# A nanobody against bacterial orotidine 5'-phosphate decarboxylase

The binder covers a mostly helical surface of bacterial orotidine 5'-phosphate decarboxylase, formed by the C-terminal stretch of the enzyme and a helix near its N-terminus. All structures and binding outcomes here are predictions from modeled complexes, not measurements.

Target sequence: MHKVTQKLLQIMQQKKTNLAVSADLRTAQQILHLAKTVADDICVLKLHVDIIEDFSTDFINELKALSKEKQFLLFEDRKFADIGNTVKLQFSKGIYKIADWADIINAHAIAGEGCIKGLQQGISKEVGLLLIAEMSTKDHLFTKEYIAKVVELAVKNQDFVMGFIAQSEVTDGNFLNLTPGVKLHSDNDNLSQKYVSIAQAIDNGTDVIIVGRGIYQAEDIKATAATYREAAWEKYLTSERYNKYFT

Starting nanobody: QVQLQESGGGLVQPGGSLRLSCSASGSLADLDVVGWYRQALGKQRELVANISTLGYTNYIDSVKGRFTISRDNAKNMVYLQMNSLKPEDTAVYFCNAVKGGPRGRLAAIHYWGQGTQVTVSS

Computed backbone of the complex, before any changes:
Amino acid sequence: MHKVTQKLLQIMQQKKTNLAVSADLRTAQQILHLAKTVADDICVLKLHVDIIEDFSTDFINELKALSKEKQFLLFEDRKFADIGNTVKLQFSKGIYKIADWADIINAHAIAGEGCIKGLQQGISKEVGLLLIAEMSTKDHLFTKEYIAKVVELAVKNQDFVMGFIAQSEVTDGNFLNLTPGVKLHSDNDNLSQKYVSIAQAIDNGTDVIIVGRGIYQAEDIKATAATYREAAWEKYLTSERYNKYFT
Amino acid sequence: QVQLQESGGGLVQPGGSLRLSCSASGSLADLDVVGWYRQALGKQRELVANISTLGYTNYIDSVKGRFTISRDNAKNMVYLQMNSLKPEDTAVYFCNAVKGGPRGRLAAIHYWGQGTQVTVSS
């Protein structure tokens, strides 16, 4: 079991949460405010650094300090998808220096094992990799054959790959499943993203739900985050996956 | 330590109903999840249904719509209402409870009853 997985499971049990919040916001101040507001209810905060207009060393250091104080992990949703040397540089260099602060990153496996190995060469702290096995978008191009190959790569690289971004359980191995596109009430809007209920996500094999607009656009962000956390955690307690990791 | 005792098993014809009960020696409110497993002759024990402290439930597909789990914290009782019983529901039914590990440790503890026989036969 990957060390980041062990830390995440400990956070989940200690805080009774399997909620990740997507901080898809444009400024450092907005992200820090959101993080402080939901800190007690989350196990992971997910970022897209390339959306942040005023990224700075001070911002990320303050966010790191909050994550240590409030016990949640930082997940950079960069979706690395290039050849090994390029992803190594994208991960470890440039203005974001993601390797210095992220606990979790993800990648599309489409470029093959070289992408995974390139990211691994960029590590400067303990980091877990999620492979994208399924997406929550309508009309995605994933096939069962592609997903099977993603699982093979994960097993072959389990010293670095901690789990998947997926909509369902893709293997019975010791890999975590993190699921985006989850809402408290599924209300089929016309956006490109399909939404599933919390209960459906957990029943399909999700360990951690990822929620964005359903929380950060809510009238009462703190109360809404607490509601998502309770529903997700309580449903997870009834799941075979909870039994697998916590019993 | 939590001790669990099942009751309510028996012989019933196909299409019939039974209600299983499980009493707990400690407070059910201190348990994260309580539920029912079953084991048919020559088969592995399988989850049937469980319920969290706040009332969230899970059922295996083969019993959805026919079985209902409930809990009564004041009486320290867990119930499994089994309707429209089929011969494949024949098994020993075990009450199960799960208590989270102390101080955030991963190792939650399972407690098991001794089981009660349910036989669905014409």

Residues are numbered sequentially along each chain, without an antibody scheme. At the start, the binder's CDR1 rests on target Leu237, CDR2 lies along the helix from Glu230 to Thr238, and CDR3 reaches Leu9, Gln10, Gln13 and the terminal Phe246 and Thr247. Each mutant is built from, and compared with, the best design so far, called the incumbent. Changes are always in the binder.

## The target's tail and the helix under CDR2

Ala107Leu, in CDR3, is predicted to be helpful. Alanine only grazes target Phe246, whereas leucine packs against both Phe246 and Thr247. Next door, binder Ala108 trades contact with Thr247 for contact with Tyr242. The larger nonpolar side chain probably covers the aromatic ring better. This mutant becomes the incumbent.

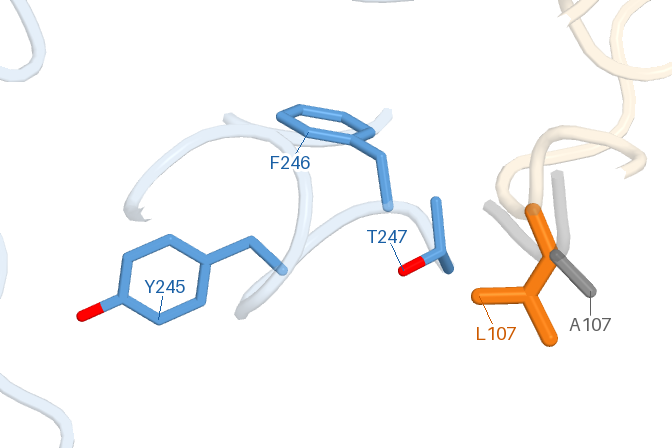
Ala107Leu beside target Tyr245, Phe246 and Thr247, with the old side chain gray, the new one orange and target residues blue. Dashes in these pictures mark polar contacts in a single prediction; the text follows the consensus of the predictions, so the two can differ.

With Ser52Asn in CDR2 and Leu106Thr in CDR3, predicted affinity decreases. Ser52 hydrogen-bonds to target Glu234, while Leu106 packs on Leu9, Gln10 and Phe246 and bonds to Gln13 through its backbone. The mutant docks differently: Asn52 bonds to the backbone of Tyr216 and Ala218 and lies against Glu219 and Ile221, and Thr106 has no lasting contact. Either change could be behind the move, and neither is kept.

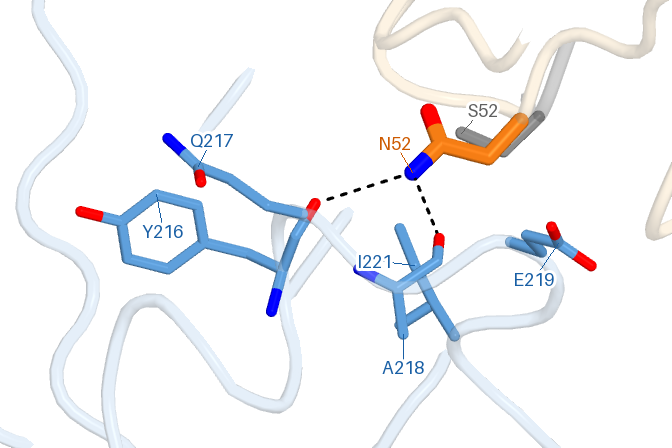
Ser52Asn with target Tyr216, Ala218, Glu219 and Ile221, the incumbent overlaid on the mutant's pose.

Asn50Gln, in CDR2, is computed to be strongly unfavorable. Asn50 sits against target Thr238 and hydrogen-bonds to its backbone, but with glutamine the model finds no reliable binding arrangement. Both side chains end in an amide, so the extra methylene presumably puts that group out of register. Asn50 stays.

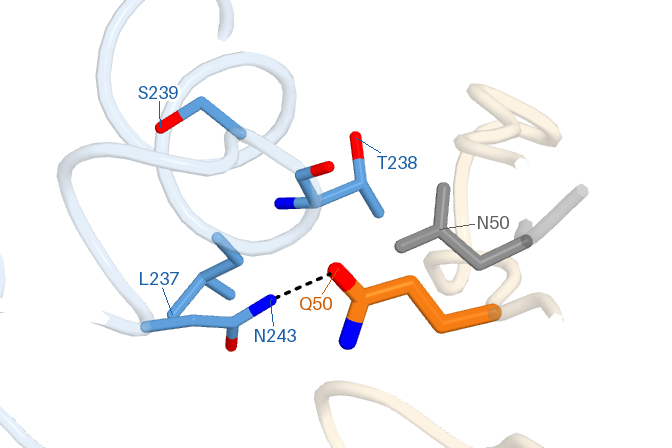
Asn50Gln near target Leu237, Thr238, Ser239 and Asn243.

The CDR2 pair Ser52Ile and Thr57Asp is expected to hurt badly. In the incumbent, Ser52 bonds to target Glu234 and the backbone of Thr57 bonds to Lys235; the mutant cannot be placed with confidence. Isoleucine has no hydroxyl to offer Glu234, and aspartate adds negative charge near an already acidic helix. Either could be responsible, and both are dropped.

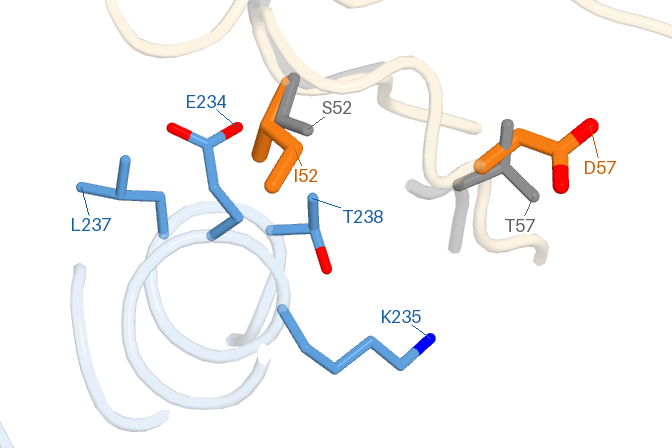
Ser52Ile and Thr57Asp laid onto the incumbent's pose, with target Glu234, Lys235, Leu237 and Thr238.

## CDR3 at Phe246, and the contacts around Thr238

The predicted effect of Ala108Pro, in CDR3, is strongly negative. Ala108 packs on target Tyr242 and forms a main-chain hydrogen bond with Phe246. Proline lacks a backbone NH and restricts the loop's shape, which may be why no convincing complex emerges. The incumbent stands.

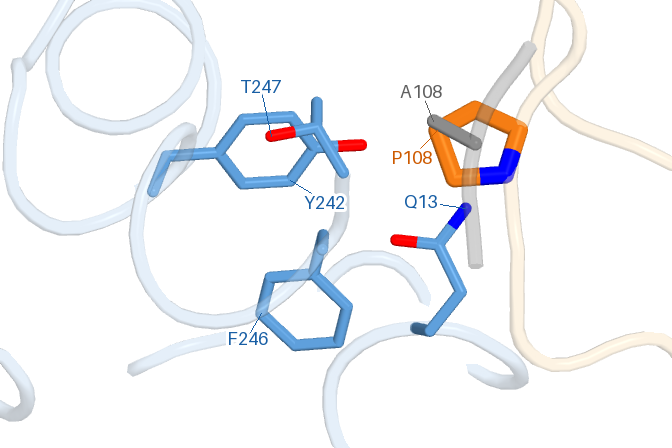
Ala108Pro among target Gln13, Tyr242, Phe246 and Thr247.

With Ala108Ser, predicted affinity increases. Serine preserves the main-chain bond to target Phe246 and, where alanine simply packs on Tyr242, hydrogen-bonds to both Tyr242 and Gln13. A hydroxyl seems small enough to fit here while engaging polar groups from both ends of the target chain. Ser108 joins Leu107 in the incumbent.

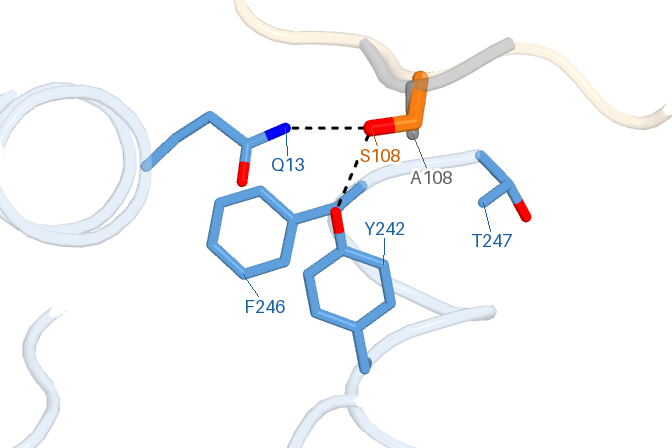
Ala108Ser among target Gln13, Tyr242, Phe246 and Thr247.

Combining Val33Leu in CDR1 with Leu107Pro in CDR3 is predicted to be very harmful. Val33 normally packs on target Leu237, and Leu107 on Phe246, but the mutant's placement is too uncertain to assign contacts. A longer side chain might crowd Leu237, or proline might bend the loop beside Ser108. The two effects cannot be separated, and the pair is discarded.

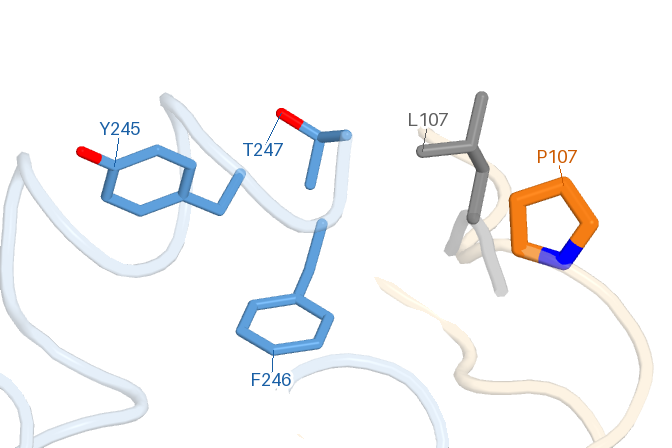
Leu107Pro laid onto the incumbent's pose, with target Tyr245, Phe246 and Thr247.

Asn58Lys in CDR2 together with Gly101Pro in CDR3 is computed to be favorable. Lys58 still packs on target Thr238, although it gives up asparagine's hydrogen bond to that residue's backbone. Pro101 rests against Gln13, where glycine has no persistent contact. Proline may steady the loop and lysine may suit the acidic surroundings, but neither is tested alone. Both enter the incumbent.

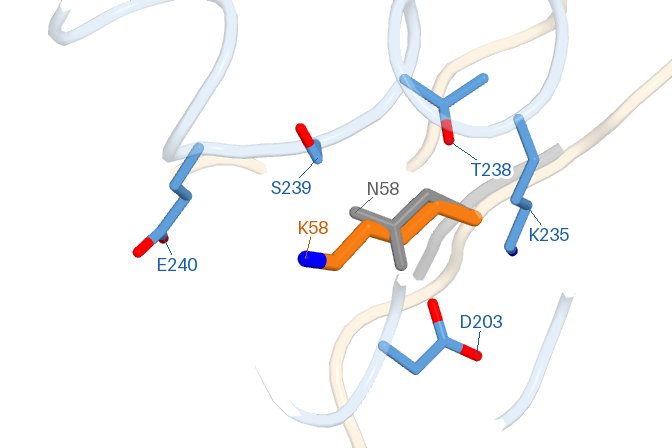
Asn58Lys near target Asp203, Lys235, Thr238, Ser239 and Glu240.

## Around Glu234, Leu237 and Gln13

Thr53Ser, in CDR2, is predicted to be harmless. Both residues only brush target Glu234, so threonine's methyl group appears to add little. With nothing gained, the incumbent keeps Thr53.

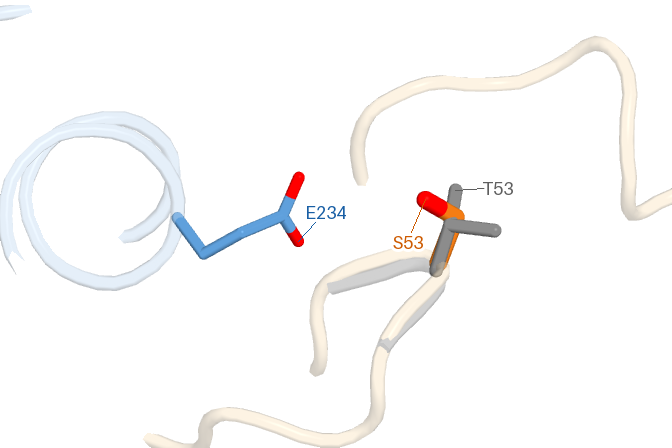
Thr53Ser beside target Glu234.

Leu107Gly, in CDR3, is expected to hurt. Leucine's packing on target Phe246 disappears. The glycine backbone bonds to Gln13, but binder Leu106 loses its own bond to that residue, so this amounts to an exchange. As with the earlier comparison to alanine, the result suggests that nonpolar bulk against Phe246 matters, and Leu107 is retained.

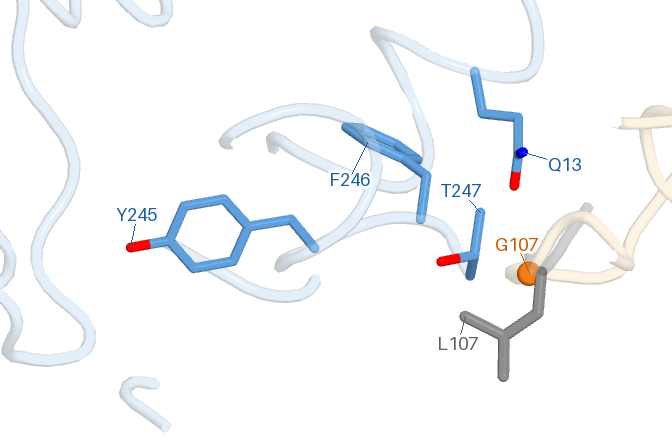
Leu107Gly with target Gln13, Tyr245, Phe246 and Thr247.

For Leu54Ile with Tyr56Pro, both in CDR2, predicted affinity decreases sharply. Leu54 packs on target Glu230 and Glu234 and bonds to Glu234 through its backbone, while Tyr56 lies across Ala231, Glu234 and Lys235. The mutant yields no dependable model of the complex. Proline removes a broad ring and constrains the turn, though isoleucine's branching near the backbone could also interfere. Neither is carried forward.

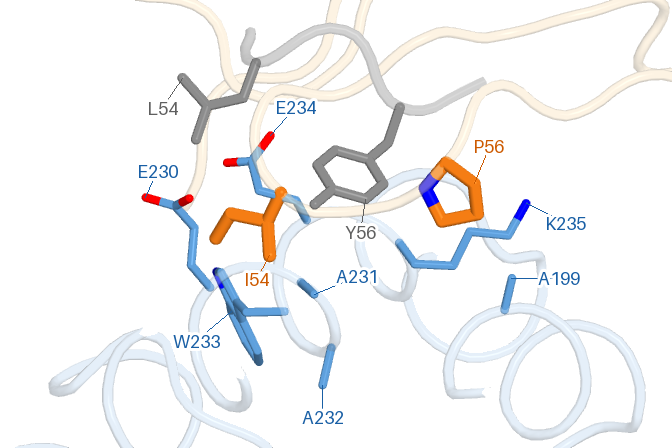
Leu54Ile and Tyr56Pro laid onto the incumbent's pose, with target Glu230, Ala231, Glu234 and Lys235.

Asp32Gly, in CDR1, has a negative predicted effect. Asp32 packs on target Leu237, and glycine makes no sustained contact. A new salt bridge between binder Lys58 and target Asp203 does not compensate. Lost packing or a looser CDR1 could explain the result, and Asp32 remains.

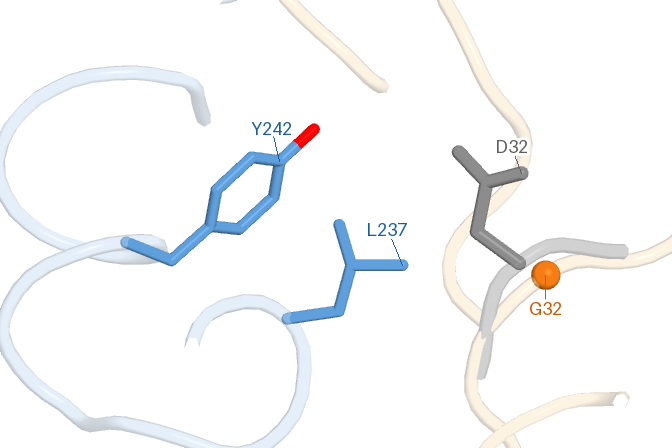
Asp32Gly near target Leu237 and Tyr242.

Pro101Gln plus Ser108Ile, both in CDR3, is computed to be highly unfavorable. Gln101 hardly reaches target Gln13, on which proline packs. Ile108 keeps the main-chain bond to Phe246 and packs on Tyr242, Asn243 and Phe246, but loses serine's bonds to Gln13 and Tyr242. Binder Asp32 gains a bond to Tyr242, while Leu106 loses its bond to Gln13 and His110 loses those to Asn243 and Thr247. The added packing seems a poor trade for this polar network, although the blame cannot be assigned to one change. Both are rejected.

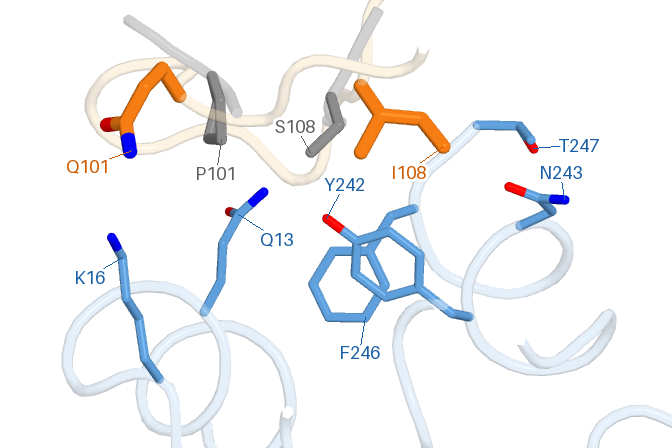
Ser108Ile and Pro101Gln with target Gln13, Tyr242, Asn243, Phe246 and Thr247.

Leu106Gly, in CDR3, leaves predicted affinity about the same. Leucine packs on target Leu9, Gln10, Gln13 and Phe246 and makes a backbone bond to Gln13, whereas glycine merely skims Gln13. The contacts do not explain why so large a loss costs so little. It does suggest that lost Leu106 packing alone is not what harms the earlier Ser52Asn and Leu106Thr mutant. The incumbent is unchanged.

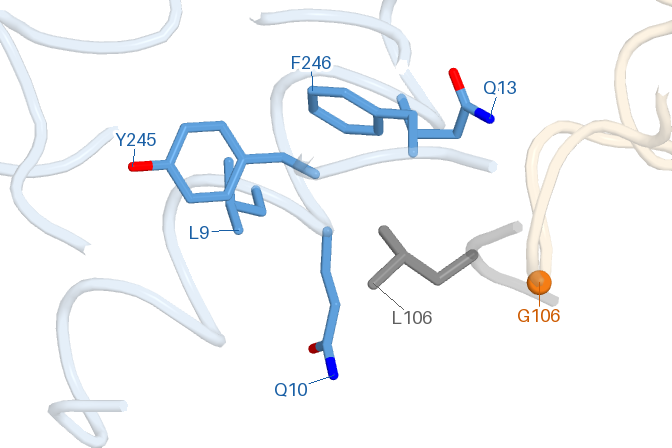
Leu106Gly with target Leu9, Gln10, Gln13 and Phe246.

The predicted effect of Tyr56Phe, in CDR2, is neutral. Phenylalanine keeps tyrosine's packing on target Ala231, Glu234 and Lys235 and also reaches Tyr195, while binder Leu106 loses touch with Leu9. The ring apparently serves without the hydroxyl. Tyr56 stays in the incumbent.

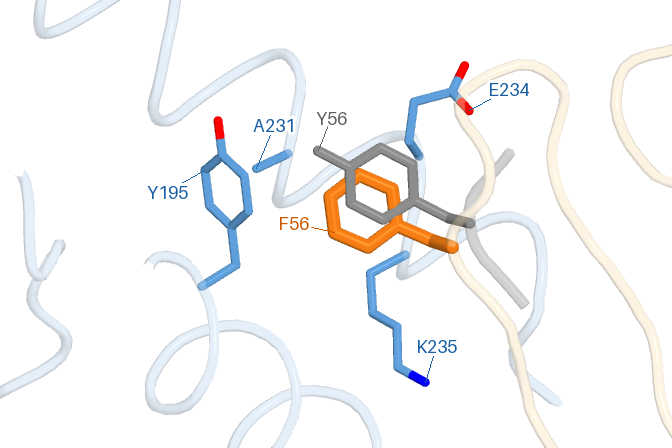
Tyr56Phe with target Tyr195, Ala231, Glu234 and Lys235.

## The whole interface

The best design carries Asn58Lys, Gly101Pro, Ala107Leu and Ala108Ser. Its predicted binding is far better than that of the starting nanobody, and its interface is modeled with confidence.

Final nanobody: QVQLQESGGGLVQPGGSLRLSCSASGSLADLDVVGWYRQALGKQRELVANISTLGYTKYIDSVKGRFTISRDNAKNMVYLQMNSLKPEDTAVYFCNAVKGPPRGRLLSIHYWGQGTQVTVSS

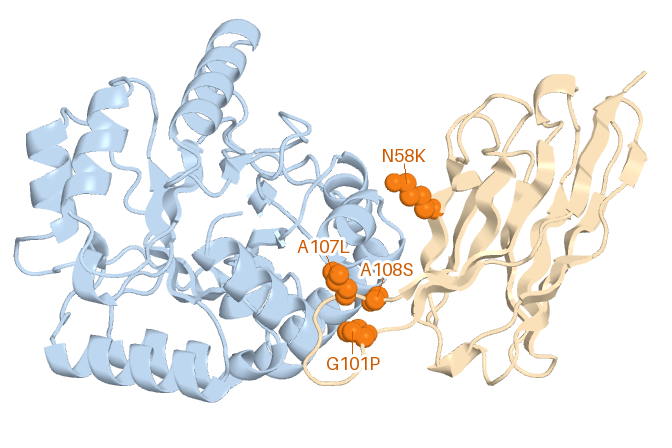
The final complex, with the target pale blue, the binder pale orange and the side chains that differ from the start as orange spheres.

At the target's tail, the predictions favor a sizable nonpolar side chain such as leucine at binder position 107, against Phe246. At 108 they favor a small hydroxyl-bearing residue that bonds to Gln13 and Tyr242 while its backbone pairs with Phe246. Binder His110 adds hydrogen bonds to Asn243 and Thr247. Pro101 and Lys58 are favored as a pair.

Along the helix from Glu230 to Thr238, the predictions favor asparagine at binder position 50 for the Thr238 backbone, and a side chain at 32 that covers Leu237. The best design also keeps Val33 on Leu237, Ser52 and Leu54 on Glu234, and an aromatic ring at 56, where tyrosine and phenylalanine do equally well. Serine at 53 and glycine at 106 are tolerated.

The changes to avoid are glutamine at 50, proline at 108 and glycine at 32 or 107. Proline at 56 or 107, isoleucine at 108 and replacements for Ser52 also call for caution, although they are predicted to be harmful only in mutants that carry a second change.